# Fitting a nanobody to a Flavobacterium lipocalin

Greasy side chains need covering, but burying a polar group without a partner costs energy. This site on a lipocalin family protein from Flavobacterium posed both problems, mixing aromatic and aliphatic residues with acids and glycine-containing loops. All structures and outcomes here came from computation, not experiment.

Target: MKKIIVLILFVSLGCSDSEDNSNGLMMNKIVGDWKLVGYYDDEEDPETGLNYHTVENGFETTFRQNKTFETTFIPSGTYSGKFNIANDSILTFNYATTPSGISNPERFKILILNDNVLEYVAPGAIFGPQLRLEKINNP

Starting nanobody: QVQLVESGGGLVQAGGSLRLSCAASGFSVISNNMAWYRQAPGKEREWVAAIYAYVRVIKYADSVKGRFTISRDNAKNTVYLQMNSLKPEDTAVYYCYVHFGENYWGQGTQVTVSA

Co-folded model of the target and the binder:
Amino acid sequence: MKKIIVLILFVSLGCSDSEDNSNGLMMNKIVGDWKLVGYYDDEEDPETGLNYHTVENGFETTFRQNKTFETTFIPSGTYSGKFNIANDSILTFNYATTPSGISNPERFKILILNDNVLEYVAPGAIFGPQLRLEKINNP
Amino acid sequence: QVQLVESGGGLVQAGGSLRLSCAASGFSVISNNMAWYRQAPGKEREWVAAIYAYVRVIKYADSVKGRFTISRDNAKNTVYLQMNSLKPEDTAVYYCYVHFGENYWGQGTQVTVSA
Repeated sequence: MKKIIVLILFVSLGCSDSEDNSNGLMMNKIVGDWKLVGYYDDEEDPETGLNYHTVENGFETTFRQNKTFETTFIPSGTYSGKFNIANDSILTFNYATTPSGISNPERFKILILNDNVLEYVAPGAIFGPQLRLEKINNP
Repeated sequence: QVQLVESGGGLVQAGGSLRLSCAASGFSVISNNMAWYRQAPGKEREWVAAIYAYVRVIKYADSVKGRFTISRDNAKNTVYLQMNSLKPEDTAVYYCYVHFGENYWGQGTQVTVSA
């Protein structure tokens, strides 16, 4: 009686170790629909004293579990392709059709990723915004 | 190859105007964040104006706000800096900048504003 229950529990517990992979955890968090809501730069807003600035009508990006994405990030339209997260922080967009004048693949460094917030930057740029996206319709 | 070529600098009296141009090749000015910087003799290079592609925002340093206007011409792949009401303290070498995988600078164009 007790030995059979214990064996079932051990088999179940042993199967979960592969889920502790940090890239797998980040993949689970990034899947969904995201909207740009603001950005940070080196300039303080004179009314708030903060380096954060809100955005109306920000672009939207969808990341899917099959590692595909769709985005209005590029001003000229809607683009899609495959994405990857490497080294716990490097978000790579591999566009199916290269947007005119864009580096393909395009890489960003993730600074924050949780269930509701995605923030990233262009790695190595001396200027440019840290983008803040919030998940759409994530209860 | 990414290339930035500034032009339009020169000598002007205080209160005058100049328009700087930054002709870009190897990338698109509409799809990438672009900026103007300047460096006066004996000073560090300082940011002047930026046009952010992804957030669709234009920003200016406080010292030039209301006098300078950044714009772009997508057909010519060129970014402009219209400089009005120029002051002697605007005297500097002006640089165009982009980050496109790496950081790129033009060679600069001299602006000199005489009293």

Residues are numbered sequentially along each chain, not by an antibody scheme. Substitutions are always in the binder, and each variant was built on the running best.

## Variant 1

Predicted binding improved after S to N at position 31, in CDR1. Serine had only rested against target I102. Asparagine kept that contact, reached I74, and hydrogen-bonded to S76 and the backbones of S76 and S100. Its longer amide probably suited these polar partners, and it was carried forward.

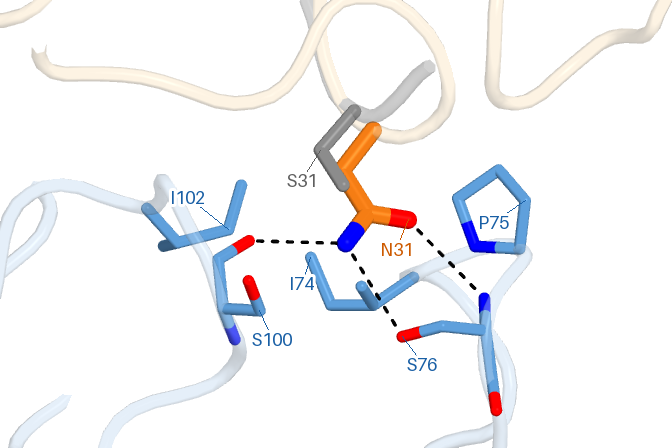
S to N at 31 near target I74, S76, S100 and I102, with the old side chain gray, the new orange and target residues blue. Only one of the repeated predictions is pictured each time, with dashes for its possible hydrogen bonds; only those that persist from model to model count as bonds in the text.

## Variant 2

Modelling S to E at position 28, F to M at 100 and N to Y at 103 suggested much poorer binding. No reliable pose emerged. Previously, binder S28 and F100 had covered the target's G101 loop, while N103 hydrogen-bonded to the G124 backbone. The responsible substitution was not isolated.

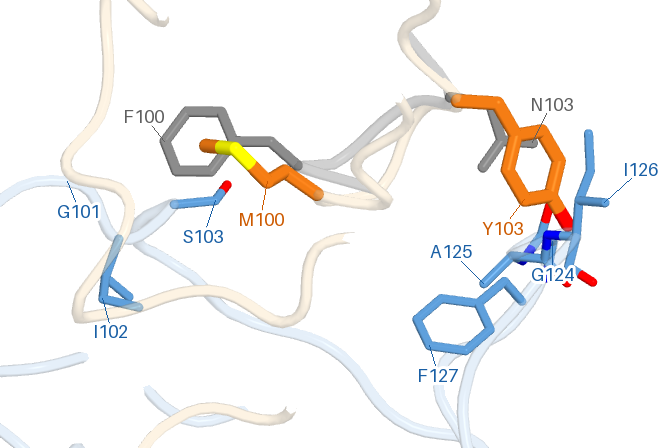
F to M at 100 and N to Y at 103, overlaid on the earlier pose near target I102 and G124.

## Variant 3

The sequence containing Y to F at position 52 and V to L at 57 was predicted to bind far more loosely. Both original CDR2 residues had touched target Y39, and binder Y52 had hydrogen-bonded to D41. Phenylalanine lacks that hydroxyl and leucine adds bulk, so either might explain why the pose became uncertain.

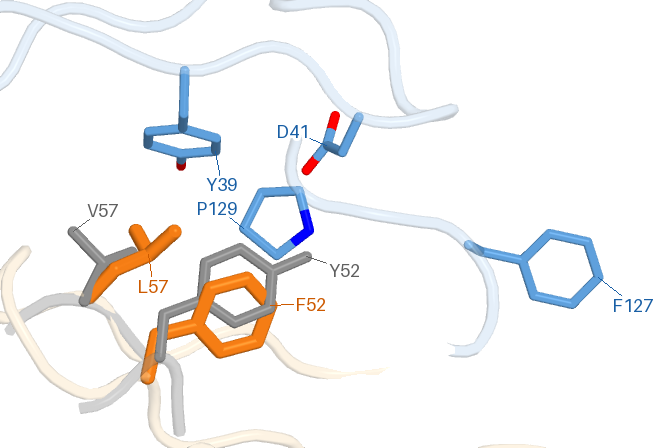
Y to F at 52 and V to L at 57 near target Y39 and D41.

## Variant 4

Against A to Q at position 35, A to L at 50 and Y to I at 97, the running best was predicted to be much the better binder. All three original residues had contacted target F127. Enlarging the alanines while removing a ring may have spoiled its seat, but the variant gave no dependable structure to inspect.

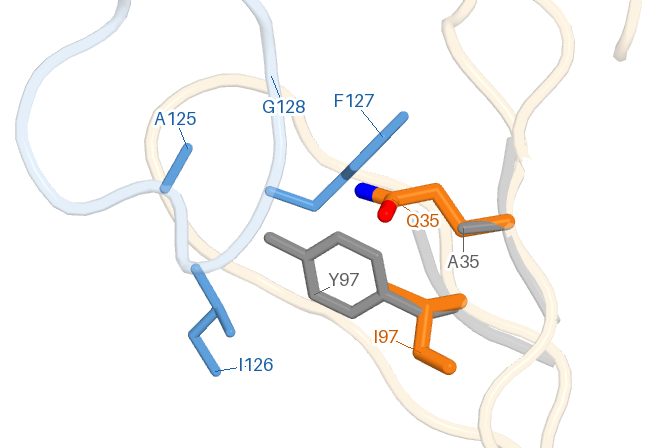
Y to I at 97 and A to Q at 35, overlaid on the earlier pose near target I126 and F127.

## Variant 5

It seemed that Y to F at position 97 with N to F at 103 left predicted affinity far lower. Binder F97 still touched target I126 but lost F127 and the hydrogen bonds to both residues' backbones. F103 made no lasting contact, where asparagine had bonded to the G124 backbone. This target loop apparently needed polar partners as well as cover.

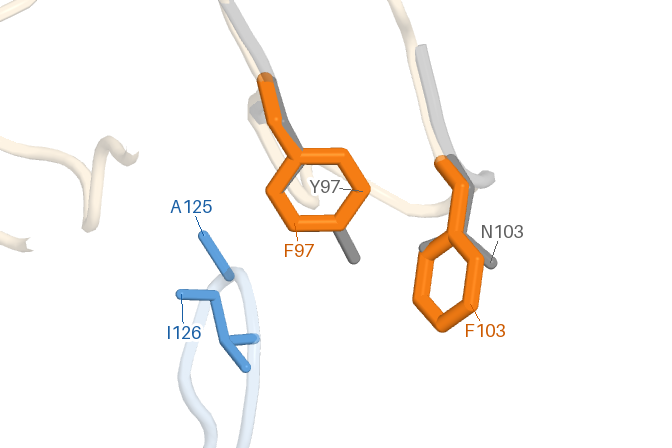
Y to F at 97 and N to F at 103 near target A125 and I126, with the old binder overlaid on the new pose.

## Variant 6

Computed binding remained comparable after A to I at position 35. Isoleucine met target F127 as alanine had, while binder W47 gained contact with that ring and N33 lost it. The extra bulk seemed merely to redistribute packing, and alanine stayed.

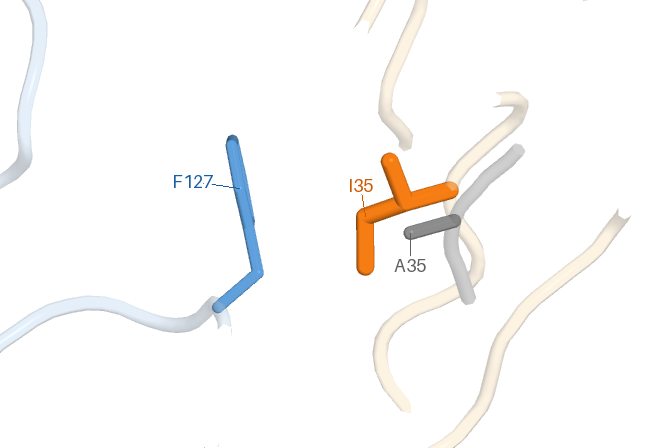
A to I at 35 beside target F127.

## Variant 7

Modelling N to W at position 31 with N to M at 33 pointed to much weaker binding. The variant could not be placed reliably. Binder N33 had lain against target F127, and N31 had bonded to S76 and S100, an arrangement that a bulky indole was unlikely to reproduce.

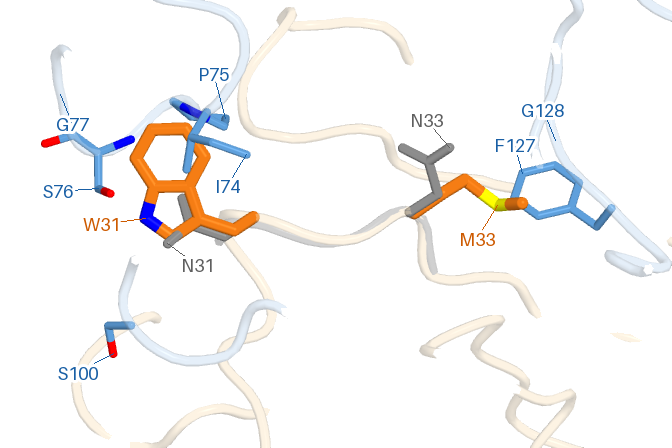
N to W at 31 and N to M at 33, overlaid on the earlier pose near target S76, S100 and F127.

## Variant 8

With Y to L at position 52 and R to Y at 56, the sequence was expected to bind far more loosely. Its pose was unresolved. Binder R56 had only grazed target P75, whereas Y52 had contacted Y39, D41, F127 and P129. Losing the tyrosine was therefore the likelier cause, echoing variant 3.

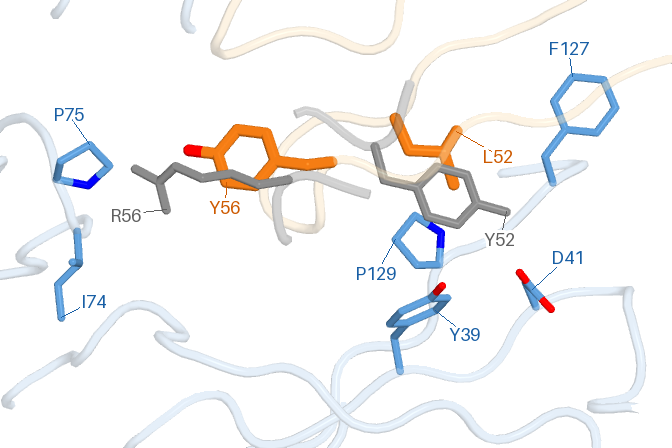
Y to L at 52 and R to Y at 56 near target Y39, D41 and P75.

## Variant 9

Set against A to P at position 50, K to F at 59 and H to I at 99, the running best kept a large predicted advantage. No credible complex was obtained. Binder A50 had touched target F127, H99 had touched A125, and K59 had formed salt bridges with D41 and E43. Phenylalanine could not balance those acids, a plausible liability.

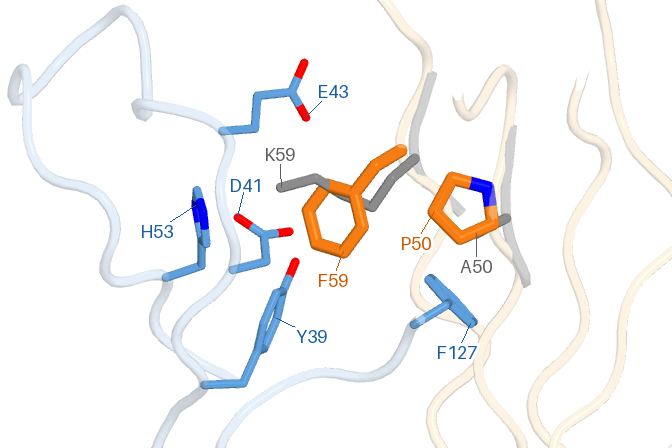
K to F at 59 and A to P at 50, overlaid on the earlier pose near target D41, E43 and F127.

## Variant 10

Y to N at position 54 with N to M at 103 appeared to leave computed affinity far lower. The pose was again uncertain. Asparagine offered less surface than tyrosine for covering target F73, and methionine's side chain could not replace the hydrogen bond to the G124 backbone.

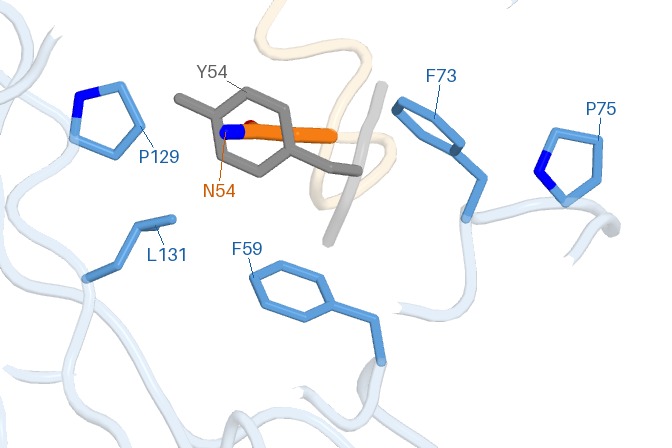
Y to N at 54 near target F59 and F73.

## Variant 11

Predicted binding improved after N to T at position 32 and H to Y at 99. Histidine had touched target A125; tyrosine also reached A122 and hydrogen-bonded to the P123 backbone. Binder T32 packed against G101 in place of a hydrogen bond, and N31 lost its bonds to S76. Fuller coverage by the tyrosine may have outweighed these losses. Both substitutions were kept.

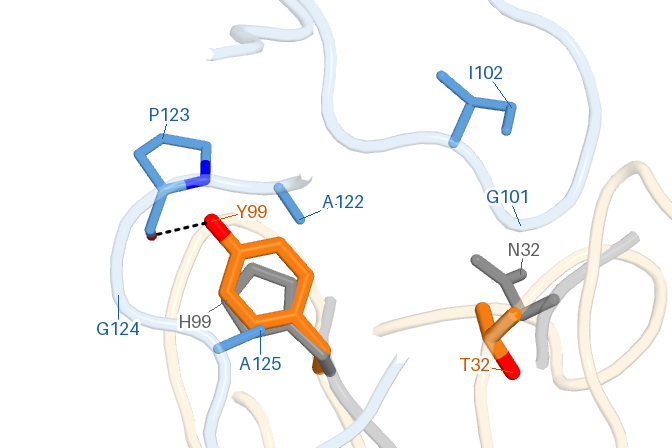
H to Y at 99 and N to T at 32 near target G101, A122, P123 and A125.

## Variant 12

Modelling M to V at position 34, Y to R at 54 and F to Y at 100 suggested better binding. Binder R54 kept target F73, gave up tyrosine's other contacts, including a bond to E106, and gained F59 and a hydrogen bond to the T72 backbone. Arginine's long stem and polar tip suit such mixed surroundings.

Binder Y100 retained phenylalanine's contacts, V34 made no stable ones where methionine had brushed target F127, and T32 now bonded to the G101 backbone. All three substitutions were adopted, with their individual contributions unknown.

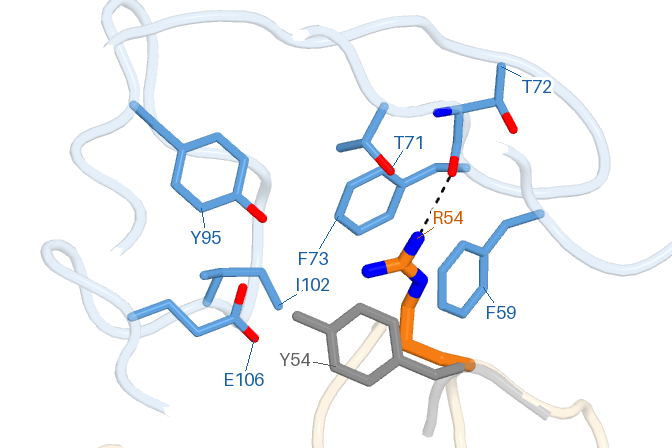
Y to R at 54 near target F59, T72, F73 and E106.

## Variant 13

The sequence containing Y to H at position 99 and Y to A at 100 was predicted to bind much more loosely. Histidine held only target A125, losing A122 and P123. Alanine abandoned G101, I102 and S103, and binder T32 lost its hydrogen bond. Shrinking these CDR3 side chains probably uncovered both target loops.

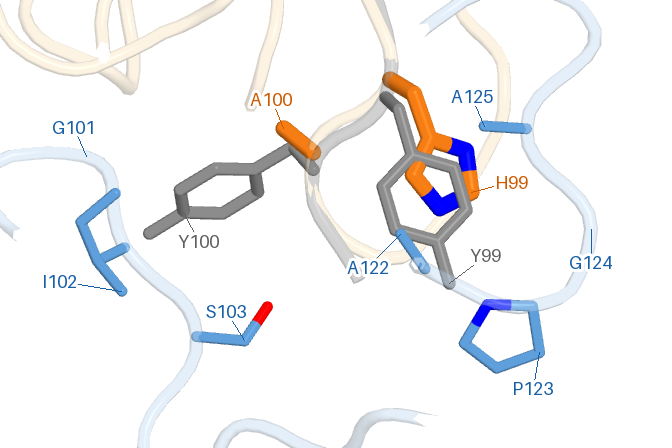
Y to H at 99 and Y to A at 100 near target I102, A122 and P123.

## Variant 14

With N to Y at position 31, the running best remained by far the better binder in the model. Tyrosine lay against target P75 and S100, forfeiting asparagine's contacts with F73 and I102 and its bond to the S100 backbone. This lone substitution suggested that the position needed a compact polar group.

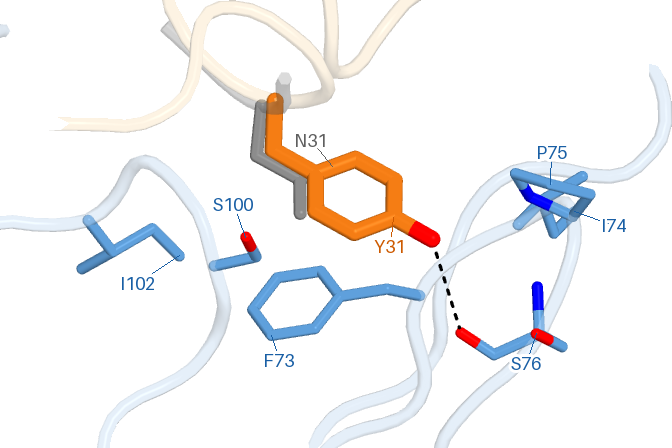
N to Y at 31 near target F73, P75, S100 and I102.

## Variant 15

It seemed that A to V at position 35 with R to I at 54 lowered predicted affinity. Valine still touched target F127. Isoleucine retained F59 and F73 but lost the T72 backbone bond. Since position 35 had earlier tolerated isoleucine, the change at 54 was the likelier cause.

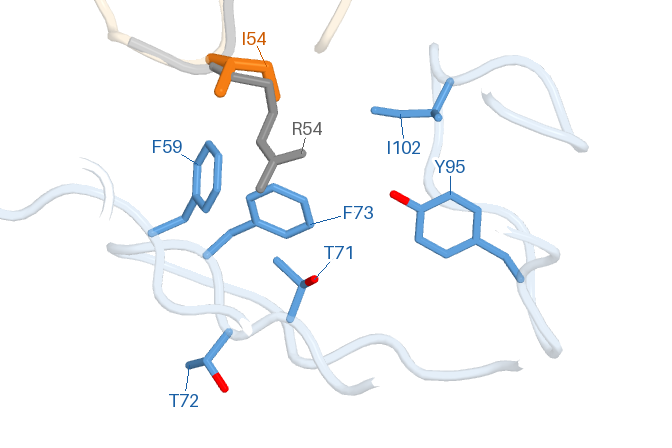
R to I at 54 near target F59, T72 and F73.

## Variant 16

Expected binding remained comparable after A to P at position 50. Both small, nonpolar residues touched target F127, and alanine was retained. This tolerance, though in a later background, suggested that variant 9 had suffered from its other substitutions.

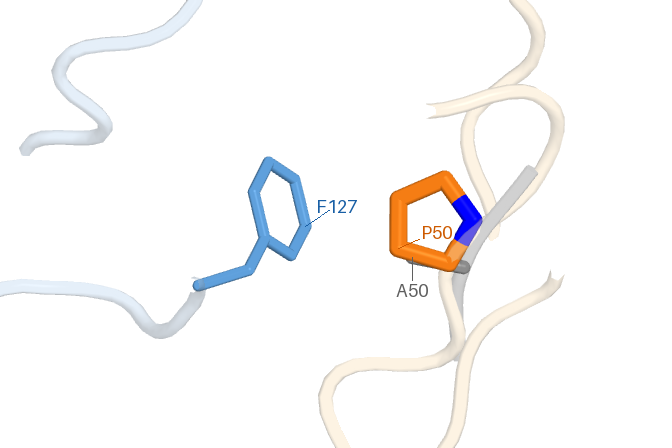
A to P at 50 beside target F127.

## Variant 17

Modelling S to T at position 28, T to N at 32 and N to D at 33 suggested poorer binding. Binder T28 added hydrogen bonds to target S100 and G101, N32 kept the G101 backbone bond, and D33 reached F127. Elsewhere, binder N31 regained S76, while I30, R54 and R56 lost packing. The contacts did not clearly explain the decline, although partly burying a carboxylate might have been costly.

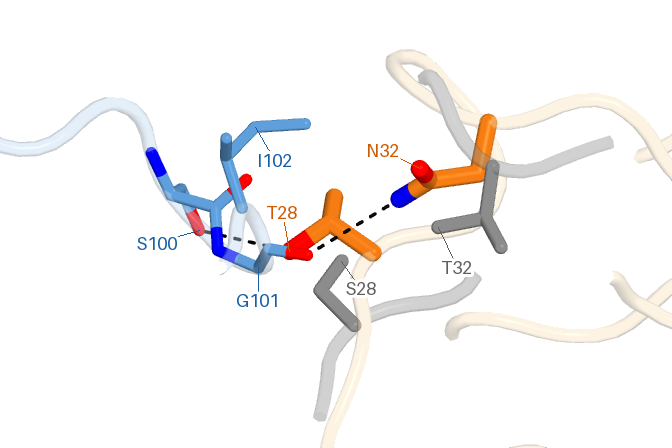
S to T at 28 and T to N at 32 near target S100, G101 and I102.

## What this target wants from a binder

Variant 12 was the overall best, with a confidently modelled interface and far better predicted binding than the start. It carried N31, T32, V34, R54, Y99 and Y100.

Final nanobody: QVQLVESGGGLVQAGGSLRLSCAASGFSVINTNVAWYRQAPGKEREWVAAIYARVRVIKYADSVKGRFTISRDNAKNTVYLQMNSLKPEDTAVYYCYVYYGENYWGQGTQVTVSA

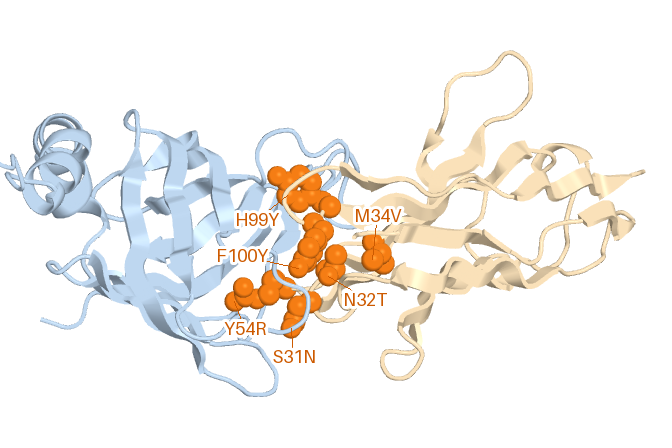
The final complex, with the target pale blue, the binder pale orange and side chains differing from the start as orange spheres.

The predictions favored nonpolar cover combined with well-placed hydrogen bonds. Target F127 sat among binder A35, Y37, W47, A50, Y52 and Y97, where I35 or P50 was tolerated without gain. Along the target's A122 to F127 loop, the preferred binder residues were Y97, Y99 and N103, all bonding to backbone. The S100 to S103 loop suited compact polar residues at binder positions 31 and 32 and an aromatic ring at 100. Target D41 was best met by binder Y52 and K59, and the patch of F59, T72 and F73 by R54.

The predictions argued against large rings at 31, shrinking the side chains at 99 and 100, and removing polar groups at 52, 54, 59, 97 or 103. Apart from tyrosine at 31, these warnings rested on combined substitutions and remained inferences about individual positions.